Student: The target is a rhodanese-like domain-containing protein from Eubacteriales.

Target sequence: MFDLISISEAIKRSYDSEGLLVDVRSEEVFKKGHLPMAVNLPFEEIMNEKFDIEAIEKDFNIEKEQPVFLYCDTGSTSMLAAKKLDSVGIHAYSVVGGIMFYKGYLEKEKNDLWTMVRTS

Starting minibinder: QTLGEIFRNGTADERLAAFKLIGDGAKSADDLKRAFSKVPKLEKLRNMVRQVALYYSLKIGDPSALDEVLDSYDNQ

Tutor: Every structure and binding verdict here comes from computation, not measurement.

Student: What does p.Met48Gln do? The binder's Met48, on helix 4, rests against target Val96.

Tutor: Predicted affinity rises, making this variant the reference. Gln48 still meets Val96, and binder Leu58 gains contact with target Lys83. The local contacts don't explain why an amide is preferred.

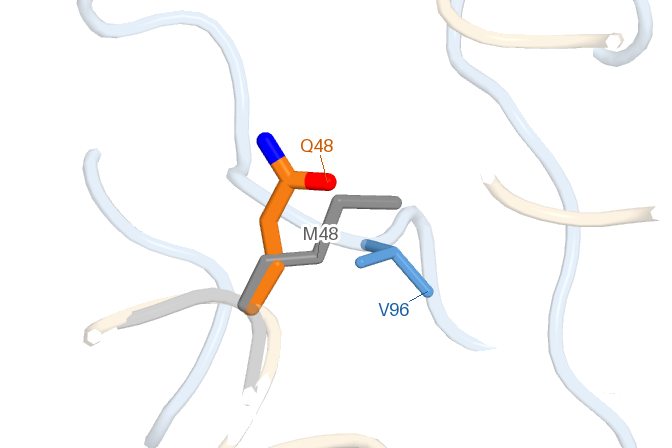
Close-up of p.Met48Gln, with the old side chain gray, the new one orange and target Val96 blue. Only one of the repeated predictions is pictured each time, with dashes for its possible hydrogen bonds; the text goes by what most predictions agree on, which may be fewer bonds.

Student: What about p.Val52Ile + p.Lys59Arg? On helix 4, Val52 touches target Leu4, while Lys59 grazes target Met1.

Tutor: The calculation strongly disfavors it. Ile52 meets target Val96 instead of Leu4, and Arg59 still only grazes Met1. The larger isoleucine may fit poorly, though neither change is isolated.

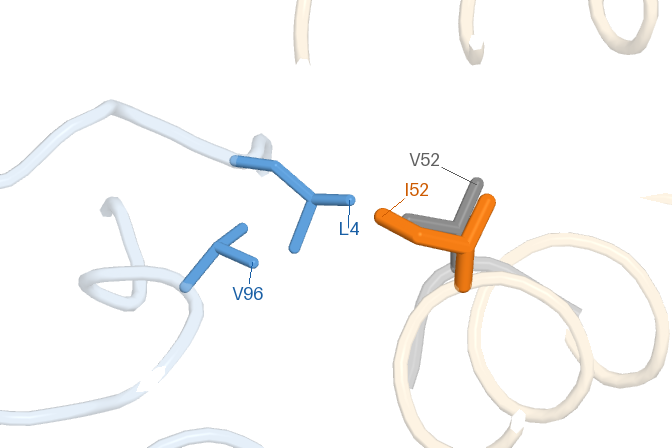
p.Val52Ile with target Leu4 and Val96.

Student: And p.Val52Thr + p.Lys59Arg, replacing the same neighbours of target Leu4 and Met1?

Tutor: It is predicted to bind more weakly than the reference. Thr52 hardly reaches Leu4. Both variants carry Arg59, so threonine seems less costly than isoleucine, but arginine could contribute to both losses.

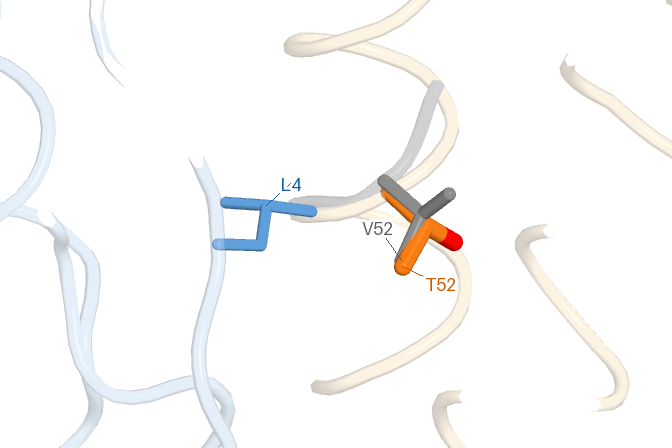
p.Val52Thr beside target Leu4.

Student: Gln51, on helix 4, hydrogen-bonds to the target backbone at Thr74 and Gly97 and touches Gly75 and Met79. What happens with p.Gln51Ser?

Tutor: Predicted affinity falls sharply. Ser51 keeps both bonds but trades Gly75 and Met79 for target Val96. Binder Lys20, Asn47 and Tyr55 each lose a hydrogen bond, suggesting that the binder shifts to let the shorter serine reach.

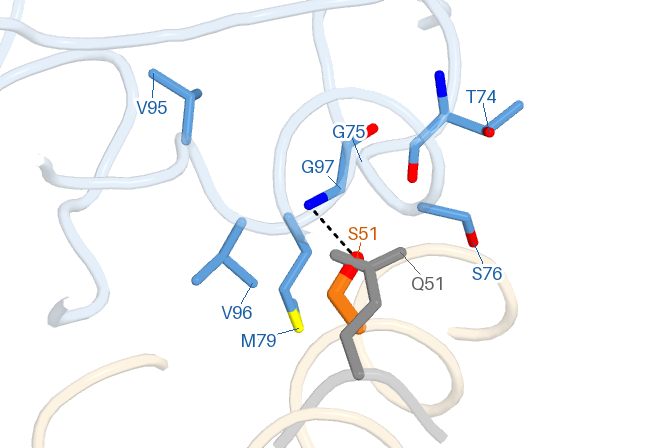
p.Gln51Ser among target Thr74, Gly75, Met79, Val96 and Gly97.

Student: How does p.Lys20Phe + p.Gln51Met fare? Besides Gln51's backbone bonds, it involves Lys20 on helix 2, which forms a salt bridge with target Asp3 and bonds to target Leu4's backbone.

Tutor: It is predicted to be very harmful, and no reliable bound arrangement emerges. Neither hydrophobic replacement can reproduce those polar bonds, a plausible cause, though the blame can't be divided.

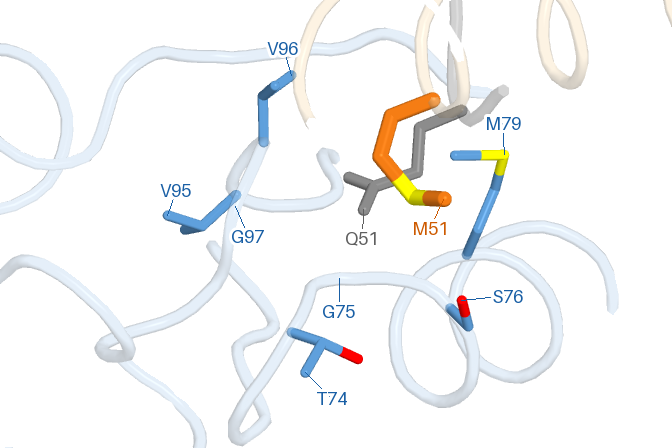
p.Gln51Met with target Thr74, Gly75, Met79 and Gly97.

Student: Consider p.Tyr55Lys + p.Leu58Arg on helix 4. Tyr55 lies along target Met1 through Leu4, hydrogen-bonding to Asp3; Leu58 contacts target Met1, Phe2 and Lys83.

Tutor: This pair is predicted to diminish binding greatly. The binder's placement becomes uncertain. Positive charges probably suit this largely hydrophobic patch poorly, especially near Lys83.

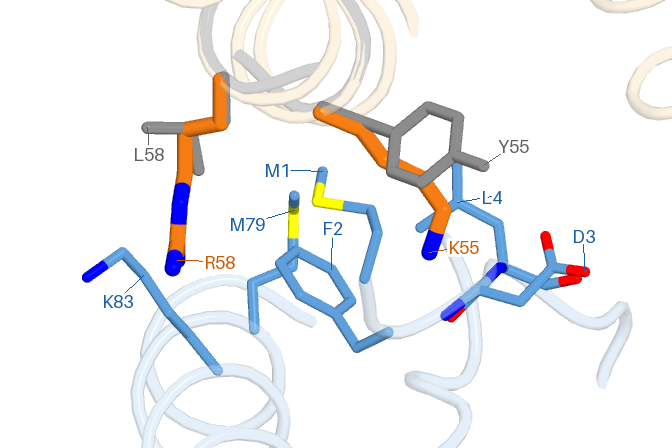
p.Tyr55Lys + p.Leu58Arg overlaid on the reference pose, with target Met1 through Leu4 and Lys83.

Student: What of p.Lys20Met + p.Leu58Ala, changing the partners of target Asp3 and Phe2?

Tutor: It is predicted to bind much more weakly. Met20 touches target Leu4 without lysine's polar bonds, Ala58 only skims target Met1, and binder Tyr55 loses its bond to Asp3. Lost charge pairing and lost packing could both matter.

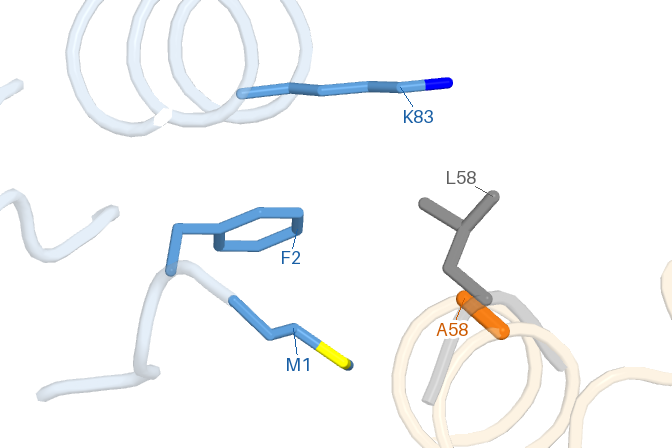
p.Leu58Ala near target Met1, Phe2 and Lys83.

Student: Asn47, on helix 4, bonds to target Thr74's backbone. What does p.Asn47Phe do?

Tutor: It is predicted to be harmless, with no clear gain, so the reference keeps Asn47. Phe47 leans on target Thr74 and Met100, perhaps making up for the hydrogen bond with packing.

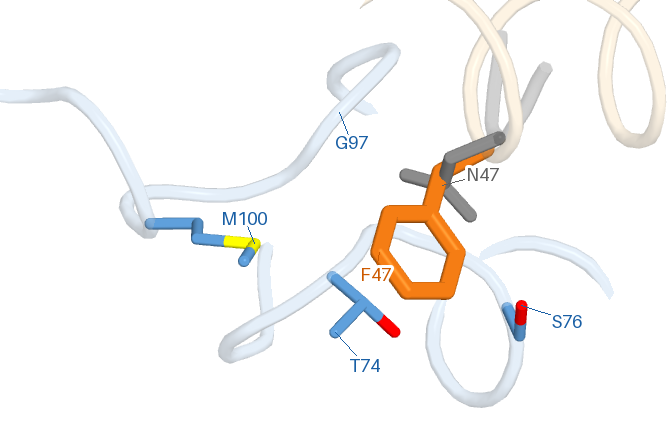
p.Asn47Phe with target Thr74 and Met100.

Student: And p.Ala12Ile? Ala12, on helix 2, just brushes target Ser6.

Tutor: Predicted affinity falls. Ile12 sits against Ser6, and binder Asp13 is no longer near the like-charged target Glu9. Both look useful, so the contacts leave this loss unexplained.

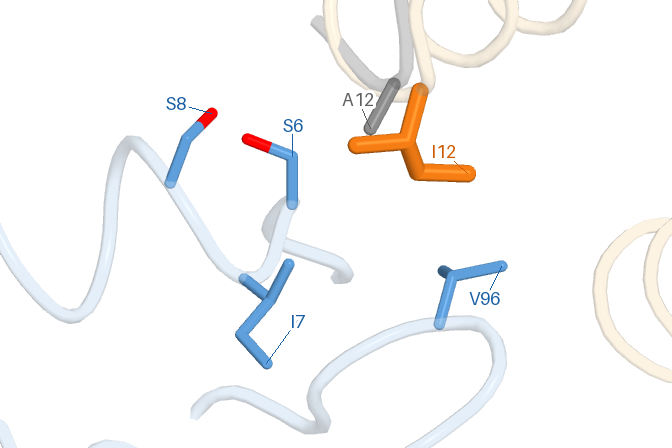
p.Ala12Ile beside target Ser6, Ile7 and Ser8.

Student: In p.Ile60Thr + p.Leu70Met, on helices 4 and 5, neither original residue steadily touches the target. What follows?

Tutor: The variant is favored by the calculation and becomes the reference. Neither new residue makes steady contact either, but binder Arg15, Leu16 and Phe19 gain packing against target Phe101, Val96 and Leu4, respectively. Binder Lys20 and Asn47 lose their backbone bonds, and Asp13 leaves target Glu9. The helices may settle differently, through either change or both.

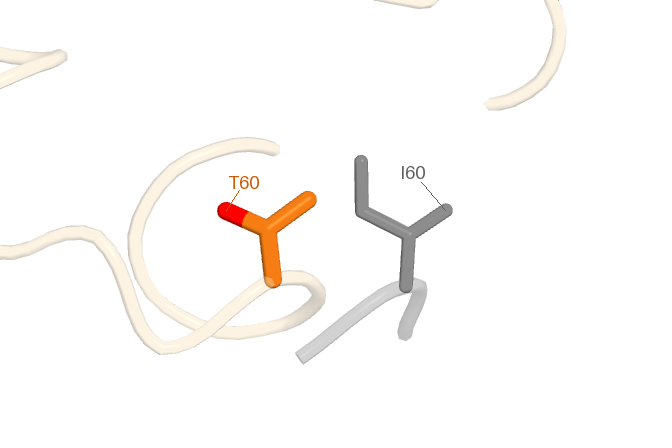
p.Ile60Thr, with no target residue close enough to draw.

Student: What about p.Gln48Met + p.Gln51Ser? Gln48 now touches target Phe101, and Gln51 still bonds to target Thr74 and Gly97.

Tutor: Together they are predicted to boost binding, and both enter the reference. Met48 contacts target Met100 and Phe101, while Ser51 hydrogen-bonds to target Ser76. Binder Asn47 and Leu54 gain packing against target Thr74 and Leu80, respectively. Met48 and Ser51 each fared worse than glutamine earlier, but their partners now differ, and methionine plausibly suits its new hydrophobic neighbours.

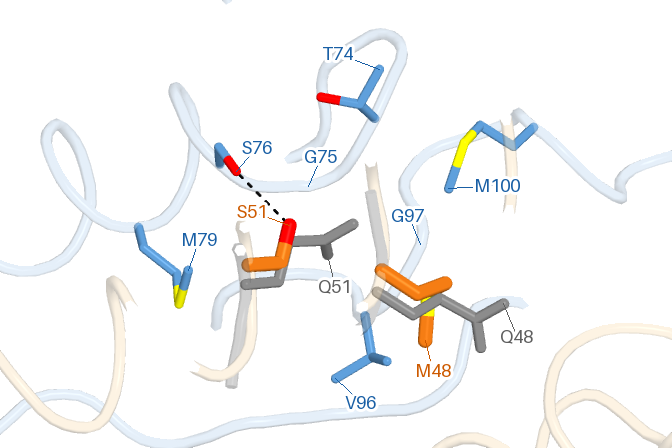
p.Gln48Met + p.Gln51Ser with target Thr74, Ser76, Gly97 and Met100.

Student: With Ser51 bonded to target Ser76, what does p.Ser51Gln alone do?

Tutor: Predicted affinity is essentially unchanged, so Ser51 stays. Gln51 recovers the backbone bonds to target Thr74 and Gly97, while binder Phe19 loses target Met79. Either polar residue seems acceptable now, which suggests that Met48 drives the preceding gain.

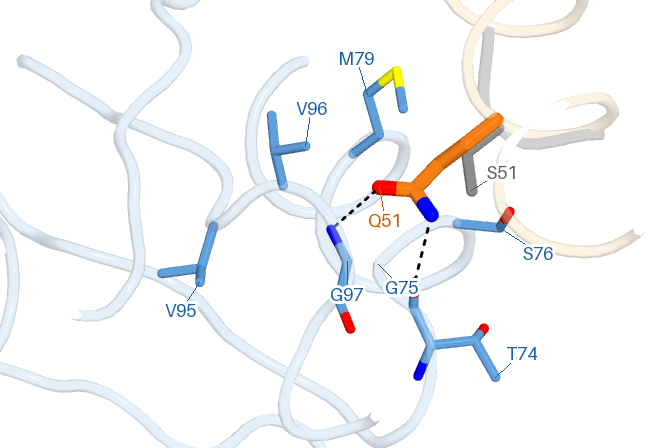
p.Ser51Gln among target Thr74, Ser76, Met79 and Gly97.

Student: How about p.Arg8Lys + p.Ser51Ala? Arg8, on helix 1, lightly touches target Phe101, and Ser51 has its bond to target Ser76.

Tutor: The calculation heavily disfavors this variant and gives no dependable pose. Alanine lacks the hydroxyl for that bond, a possible cause, although Lys8 may contribute.

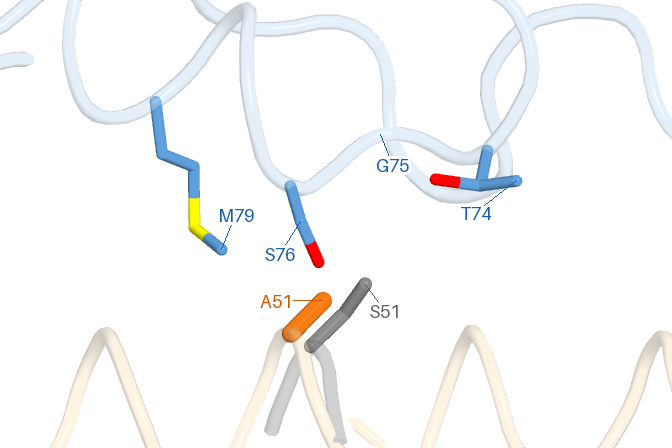
p.Ser51Ala overlaid on the reference pose, with target Thr74, Gly75, Ser76 and Met79.

Student: Take p.Ala12Ser + p.Lys44Met. Ala12 skims target Ser6, Ile7 and Ser8. Lys44, on helix 4, rests on target Met100 and Phe101, bonds to Met100's backbone and lies near target Lys103.

Tutor: The pair is predicted to be roughly neutral, and the reference stands. Ser12 hydrogen-bonds to Ser8. Met44 keeps the packing but loses both the backbone bond and the like-charge pairing, so gains and losses may cancel.

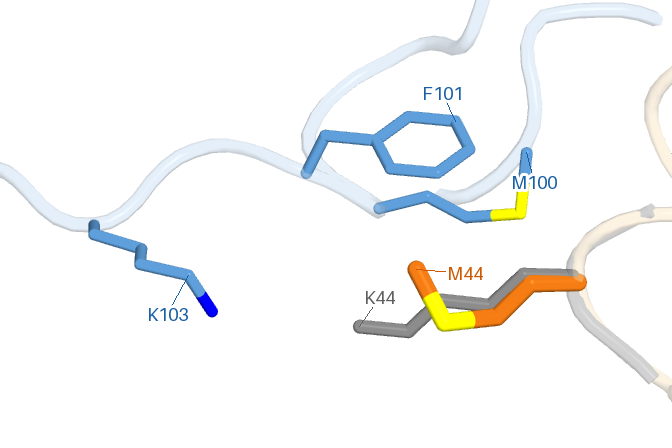
p.Lys44Met beside target Met100, Phe101 and Lys103.

Student: And p.Phe19Tyr + p.Ser51Ile? Phe19, on helix 2, contacts target Leu4, Met79 and Val96; Ser51 bonds to target Ser76.

Tutor: Predicted affinity falls steeply. Tyr19 retains only Val96, and Ile51 touches target Gly75 without the hydrogen bond. Binder Lys44 and Met48 lose packing against target Met100, as does Asn47 against target Thr74. A hydroxyl in a hydrophobic patch, or branched bulk against the loop, may displace the binder.

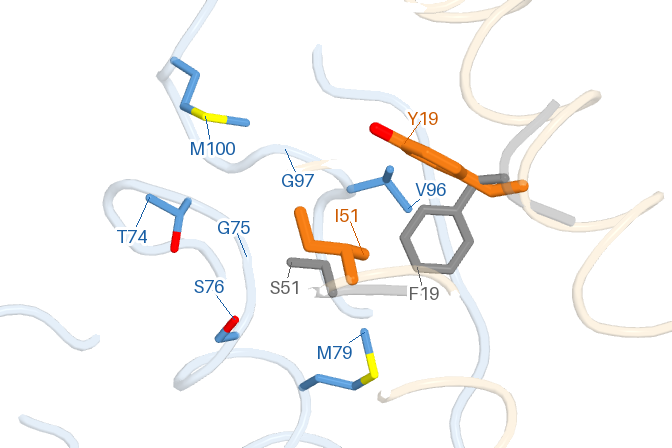
p.Phe19Tyr + p.Ser51Ile with target Gly75, Ser76, Met79 and Val96.

Student: Leu16, on helix 2, nestles against target Leu4, Ile5, Ser6 and Val96. What does p.Leu16Arg do?

Tutor: It is predicted to bind far more weakly, with no trustworthy placement. This mostly hydrophobic site probably cannot accommodate a long, charged side chain.

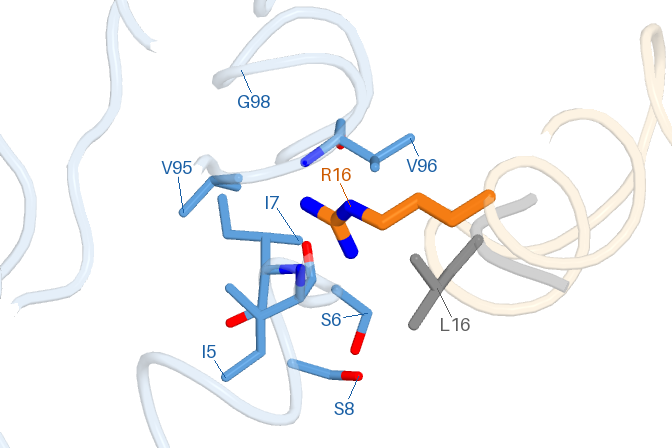
p.Leu16Arg overlaid on the reference pose, with target Ile5, Ser6 and Val96.

Student: Which design comes out best overall?

Tutor: The one carrying p.Gln51Ser + p.Ile60Thr + p.Leu70Met, with Met48 restored. It is predicted to bind much more tightly than the start, with a confidently modelled interface.

Final sequence: QTLGEIFRNGTADERLAAFKLIGDGAKSADDLKRAFSKVPKLEKLRNMVRSVALYYSLKTGDPSALDEVMDSYDNQ

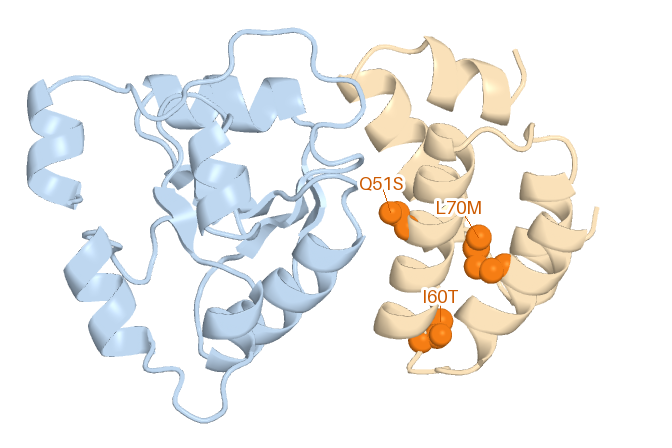
The final complex, with the target pale blue, the binder pale orange and side chains differing from the start as orange spheres.

Student: What does this target want from a binder?

Tutor: The predictions favor hydrophobic packing from helices 2 and 4. Binder Leu16 and Phe19 cover target Leu4 and Val96; Met48 meets target Met100 and Phe101; and Leu54, Tyr55 and Leu58 cover the target's N-terminus and its helix around Met79 and Leu80.

Polar residues complete the fit. Binder Asp13 bonds to target Ser6 and Ser8, and position 51 appears to need a hydrogen-bonding side chain: glutamine, or serine in the later setting. Binder positions 44 and 47 seem more tolerant, and the Thr60 and Met70 pair is favored despite making no steady contact.

The predictions argue against arginine at binder position 16 and isoleucine at 12. Less certainly, because the changes come in pairs, they discourage charges at 55 and 58, alanine at 58, tyrosine at 19, nonpolar residues at 20 or 51, and replacing Val52.